The starting design was an antibody Fv modelled against large ribosomal subunit protein bL28 from Ehrlichia chaffeensis. Every structure and binding outcome described here was computed rather than measured.

Target sequence: MSRVCDITGQGKSFGNKVSHSNRKTKRAYLVNLHNVTLVSDILNRKFKFKVSSRTLRTVNYKGGLDLYLLNTSSRKLTDKAQKIKKLVKNAVAKGVKVSL

Starting design: VH: EVQLVQSGAEVKKPGSSVKVSCKASGGSFRNSAISWVRQAPGQGLEWMGGIIVIDDKTNYAQKFQGRVTITADESTSTAYMELSSLRSEDTAVYYCARFDLLRGYTDSWGQGTLVTVSS VL: NFMLTQPHSVSESPGKTVTISCTRSSGSILLNPIYWYQQRPGSAPTTVIYRNRRRPSGVPDRFSGSIDSSSNSASLTISGLKTEDEADYYCQSYDYKKDIYVFGGGTKLTVL

Binder residues are marked HC (heavy chain) or LC (light chain), and unmarked residues belong to the target. Numbering runs sequentially along each chain, not by an antibody scheme.

The HC lay along the target helix bearing R54, R57, N60 and Y61, and side chains from both chains surrounded Y61. The LC covered the G63–G64 loop and the helix bearing L67, L70 and N71, and formed salt bridges with D41.

## Candidate 1

With HC N31Y, HC I54Q and LC D99H swapped in, the incumbent (the best design so far) was predicted to remain the better binder. In CDR-H1, HC Y31 lost the asparagine's hydrogen bond to R57, although HC Q54 in CDR-H2 supplied another and kept its packing. LC H99 grazed K62 instead of Y61. Elsewhere, the HC L102 backbone lost its hydrogen bond to N60, which may have added to the cost.

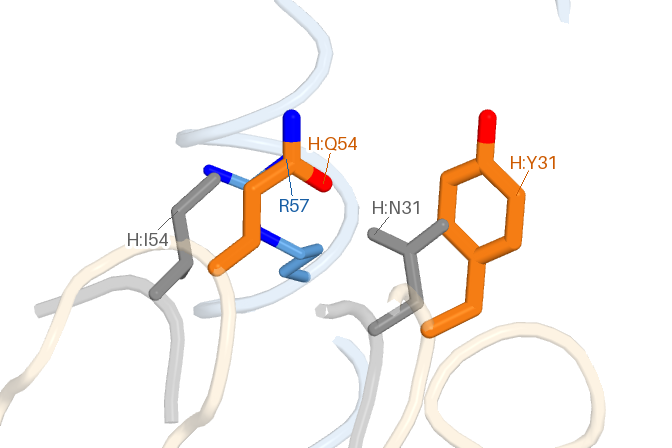
HC I54Q and HC N31Y beside R57, with old side chains in gray, new ones in orange and target residues in blue. The close-ups each come from a single predicted structure, whose polar contacts are dashed; the description keeps to bonds found in a majority of the models.

## Candidate 2

Together, HC I52M, HC L102Q, LC L31S and LC Y101D strongly disfavored predicted binding. The original residues had packed against Y61 and L70 and hydrogen-bonded to N60 and the Y61 backbone. Polar replacements may have weakened this network, but no reliable pose emerged to show how.

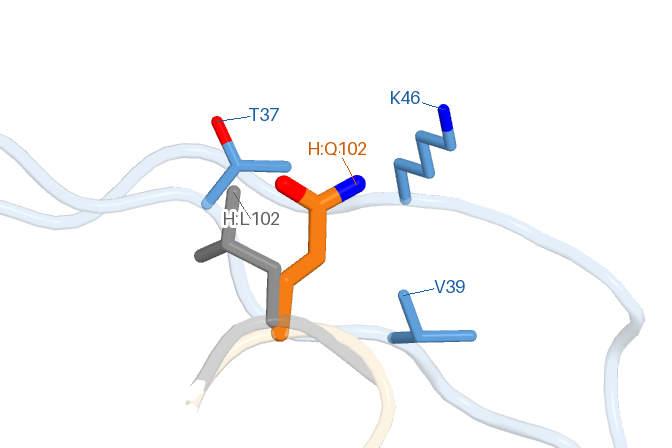
HC L102Q with T37, V39 and K46, the old binder superimposed on the new pose.

## Candidate 3

HC I54Q, LC N32W and LC Y35L were expected to lower affinity. HC Q54 again hydrogen-bonded to R57, while the bonds from HC N31 to R57 and from HC L102 to N60 disappeared. In CDR-L1, the bulky LC W32 only brushed L67 and N71, and LC L35 lost a faint contact with G63. Both candidates carrying HC Q54 lost the same hydrogen bonds, suggesting that glutamine disturbed its neighbors, though it was never tested alone.

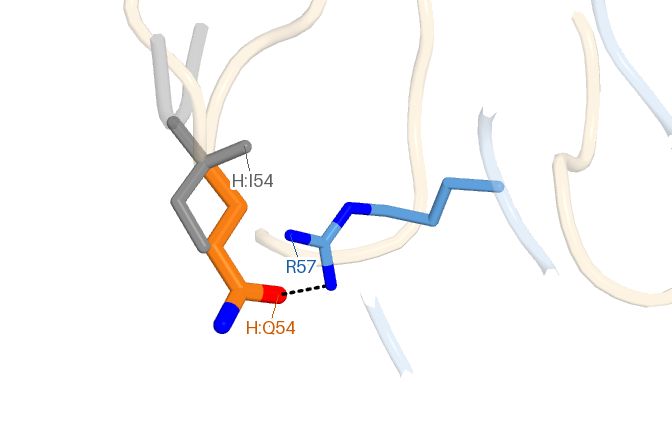
HC I54Q beside R57.

## Candidate 4

The predicted effect of HC I54D, LC Y35Q and LC Y96D was a much weaker interaction. The binder could not be placed with confidence. In the incumbent, LC Y96 of CDR-L3 had hydrogen-bonded to the K62 backbone and rested against K62, L67 and N71, a surface that a short, charged aspartate probably could not cover. The packing of HC I54 on R57 may also have been missed.

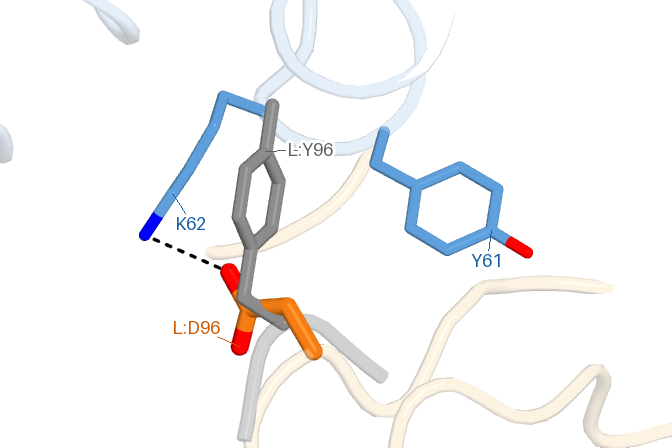
LC Y96D with Y61 and K62, the old binder superimposed on the new pose.

## Candidate 5

A design carrying HC F99M, HC Y105V and LC Y101D was predicted to roughly match the incumbent, which was retained. In CDR-H3, HC M99 only skimmed N60 and Y61, where phenylalanine had packed, and HC position 105 stayed out of steady contact. LC D101 gave up the tyrosine's packing and hydrogen bond at Y61. A new bond from HC N59 to Y61, along with CDR-L1 packing on G95 and V96, may have compensated.

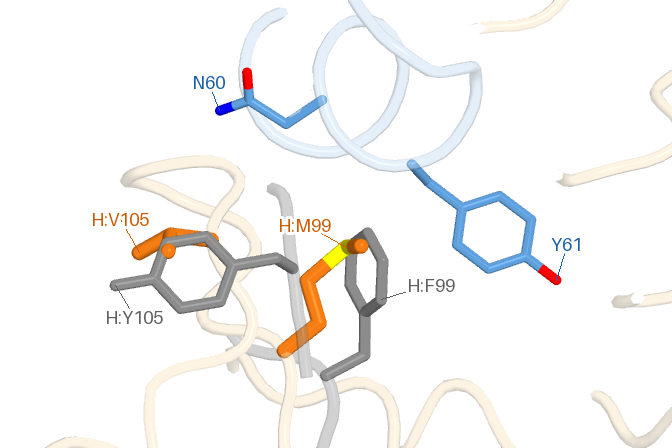
HC F99M and HC Y105V, shown with N60 and Y61.

## Candidate 6

HC A33Y, HC L102F and LC R54Y favored binding in the model, and this candidate became the incumbent. HC L102 in CDR-H3 had offered only a backbone hydrogen bond to N60. Phenylalanine kept that bond and also packed against H34, S53, L56 and R57. HC Y33 stayed against Y61, which gained hydrogen bonds from HC N59 and LC D99. In CDR-L2, LC Y54 exchanged a salt bridge to D41 and contact with V39 for a hydrogen bond and packing at D41. The broad ring of HC F102 lying on the helix was a plausible source of the gain, but its share was not isolated.

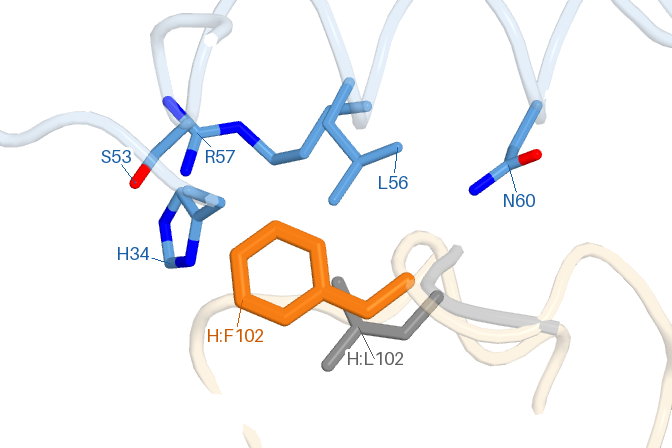
HC L102F among H34, S53, L56, R57 and N60.

## Candidate 7

HC F99M, HC F102I, LC L31S and LC Y101D were expected to lower affinity sharply. HC I102 kept the backbone bond to N60 but packed only against L56, and LC S31 no longer reached L70. HC M99 and LC D101 again loosened the hold on Y61. Those two swaps had been tolerated in candidate 5, so the lost packing at HC 102 and LC 31 seemed the likelier cause, although the backgrounds differed.

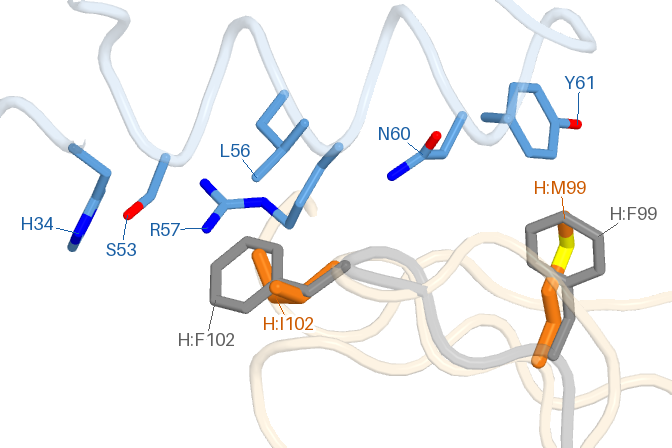
HC F102I and HC F99M with H34, S53, L56, R57, N60 and Y61.

## Candidate 8

On its own, HC N31D left the predicted interaction about as strong as before, and the incumbent stood. The hydrogen bond to R57 became a salt bridge, while HC F102 lost touch with H34. The cost of stripping water from a charged group may have offset the new attraction.

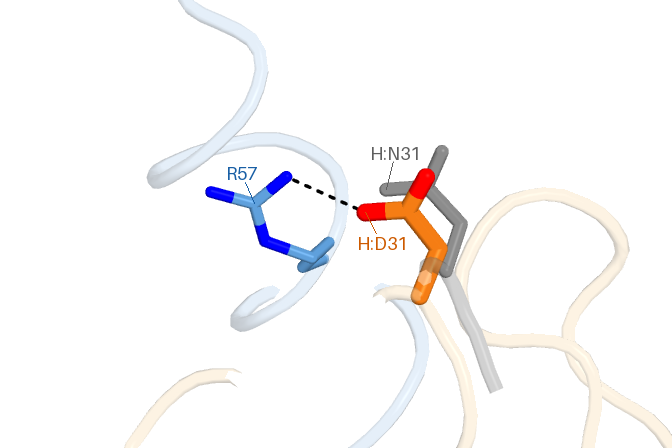
HC N31D beside R57.

## Candidate 9

Against HC I52W, HC I54Y and LC Y101M, the incumbent was predicted to be by far the better binder. The new CDR-H2 rings did find partners: HC W52 lay against R57 and Y61, and HC Y54 met S53 and hydrogen-bonded to R57. However, the pose shifted, and Y61 lost its contacts with HC Y33, HC N59 and LC position 101. The rings may have been too large for the space the isoleucines had filled.

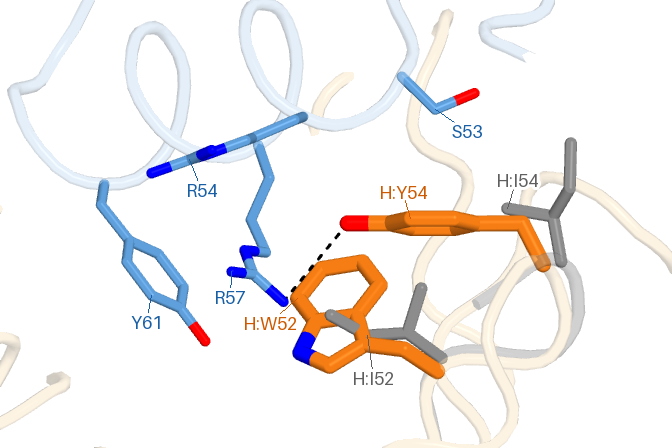
HC I54Y and HC I52W with S53, R54, R57 and Y61, the old binder superimposed on the new pose.

## Candidate 10

Combining HC G104L, LC N32F and LC Y101F heavily disfavored computed binding. HC G104 and LC N32 had lain at the fringes of N60 and L67, respectively, and LC Y101 had packed against Y61. Replacing glycine could have restricted the shape of CDR-H3, but without a trustworthy pose the contacts could not explain the result.

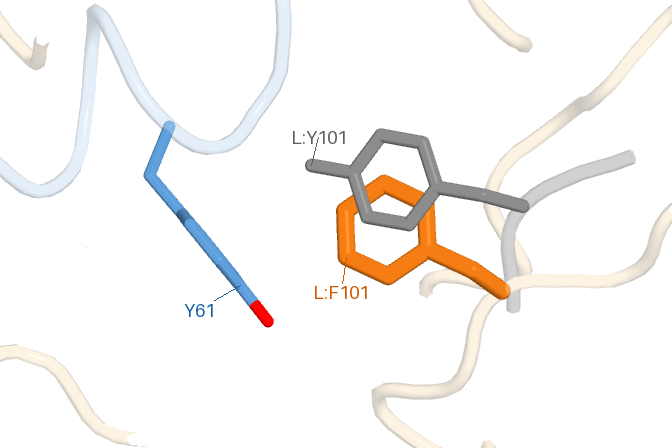
LC Y101F with Y61.

## Candidate 11

HC N31D, HC R103I, LC L31Y and LC Y101W were expected to raise affinity slightly, and all were carried forward. LC Y31 extended the leucine's contact with L70 to L67 and V92, a nonpolar patch suited to a broad ring. LC W101 packed against Y61 and added a hydrogen bond to it. HC D31 formed the R57 salt bridge that had been neutral alone, and HC I103, like the arginine, only grazed N60. The aromatic swaps thus offered the most visible, though unproven, explanation.

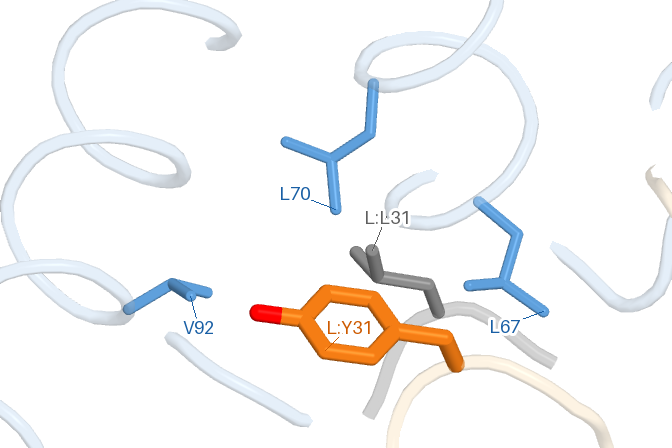
LC L31Y with L67, L70 and V92.

## Candidate 12

The net effect of LC P33A, LC Y94Q and LC K98L was a slightly stronger predicted interaction, making this the incumbent. LC A33 retained little of the proline's packing on G63 and L67, and LC Q94 little of the tyrosine's on Y61. LC position 98 had no stable contact before or after. The contacts did not account for the gain.

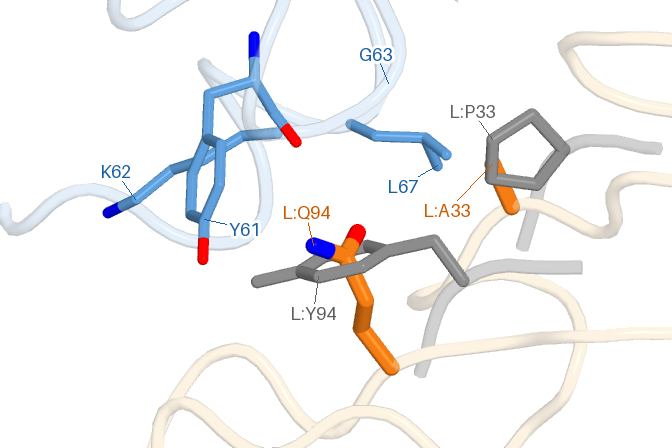
LC P33A and LC Y94Q with Y61, K62, G63 and L67.

## Candidate 13

With LC N32V alone, the design was predicted to narrowly outperform the incumbent, and the swap was kept. Valine, like asparagine, only brushed L67. Nearby, LC A33 settled against G63 and LC Y96 against L67, while LC R51 left G64. The benefit may therefore have been indirect, arising from the way CDR-L1 positioned its neighbors.

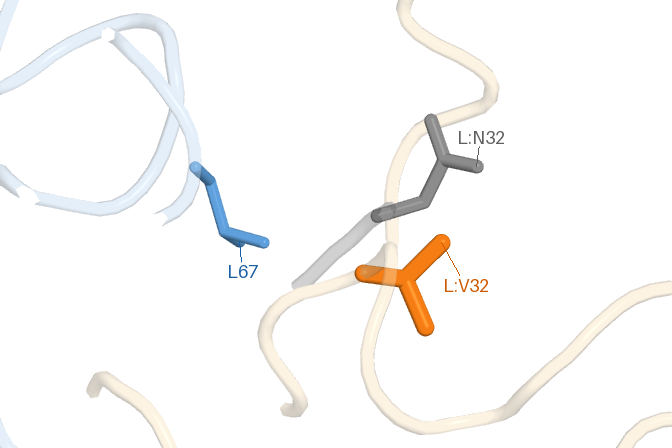
LC N32V beside L67.

## Candidate 14

LC L30V, LC I34V and LC L98P had a roughly neutral influence on predicted binding and were not adopted. LC V30 packed against V92 and V96, which leucine had only skimmed, while the other swapped positions made no lasting contact. LC Y31, LC A33 and LC Y96 lost packing on V92, G63 and L67, respectively, so gains and losses may have cancelled.

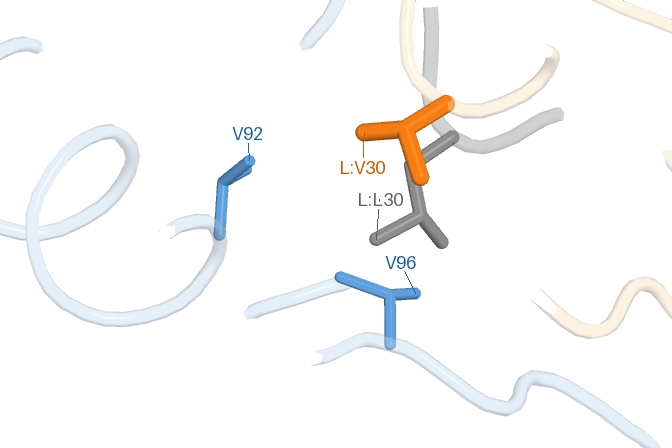
LC L30V with V92 and V96.

## Final design and target preferences

Candidate 13 was the best design overall and was predicted to bind far better than the start. Its HC carried N31D, A33Y, L102F and R103I, and its LC carried L31Y, N32V, P33A, R54Y, Y94Q, K98L and Y101W.

Final design: VH: EVQLVQSGAEVKKPGSSVKVSCKASGGSFRDSYISWVRQAPGQGLEWMGGIIVIDDKTNYAQKFQGRVTITADESTSTAYMELSSLRSEDTAVYYCARFDLFIGYTDSWGQGTLVTVSS VL: NFMLTQPHSVSESPGKTVTISCTRSSGSILYVAIYWYQQRPGSAPTTVIYRNRYRPSGVPDRFSGSIDSSSNSASLTISGLKTEDEADYYCQSQDYKLDIWVFGGGTKLTVL

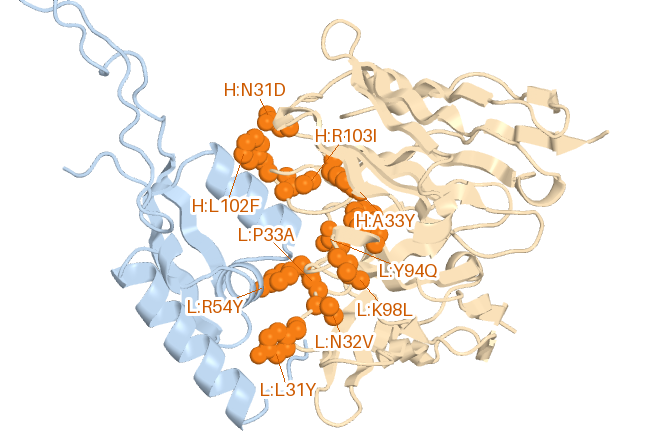
The whole final complex, with the target in pale blue, the binder in pale orange and side chains that differ from the start as orange spheres.

The confidently modelled final interface centered on Y61. The predictions favored enclosing it with aromatic or nonpolar side chains at HC 33, HC 99 and HC 101, supported by hydrogen bonds from HC N59, LC Q94 and LC D99. They also favored rings at HC 102, against S53, L56 and R57, and at LC 31, against L70 and V92, although both arrived alongside other swaps. LC Y96 covered K62 and L67, and the CDR-H3 backbone bonded to N60. Charges were complementary: HC D31 and HC D55 met R57 and R54, while LC R51 and LC R53 paired with D41, aided by a hydrogen bond from LC Y54. A compact valine was slightly preferred to asparagine at LC 32.

On the evidence of combined swaps, the predictions favored keeping isoleucine at HC 52 and HC 54, and glycine at HC 104. They argued against large rings at HC 52, HC 54 or LC 32, and against small or polar replacements for the packing residues at HC 54, HC 102, LC 31 and LC 96.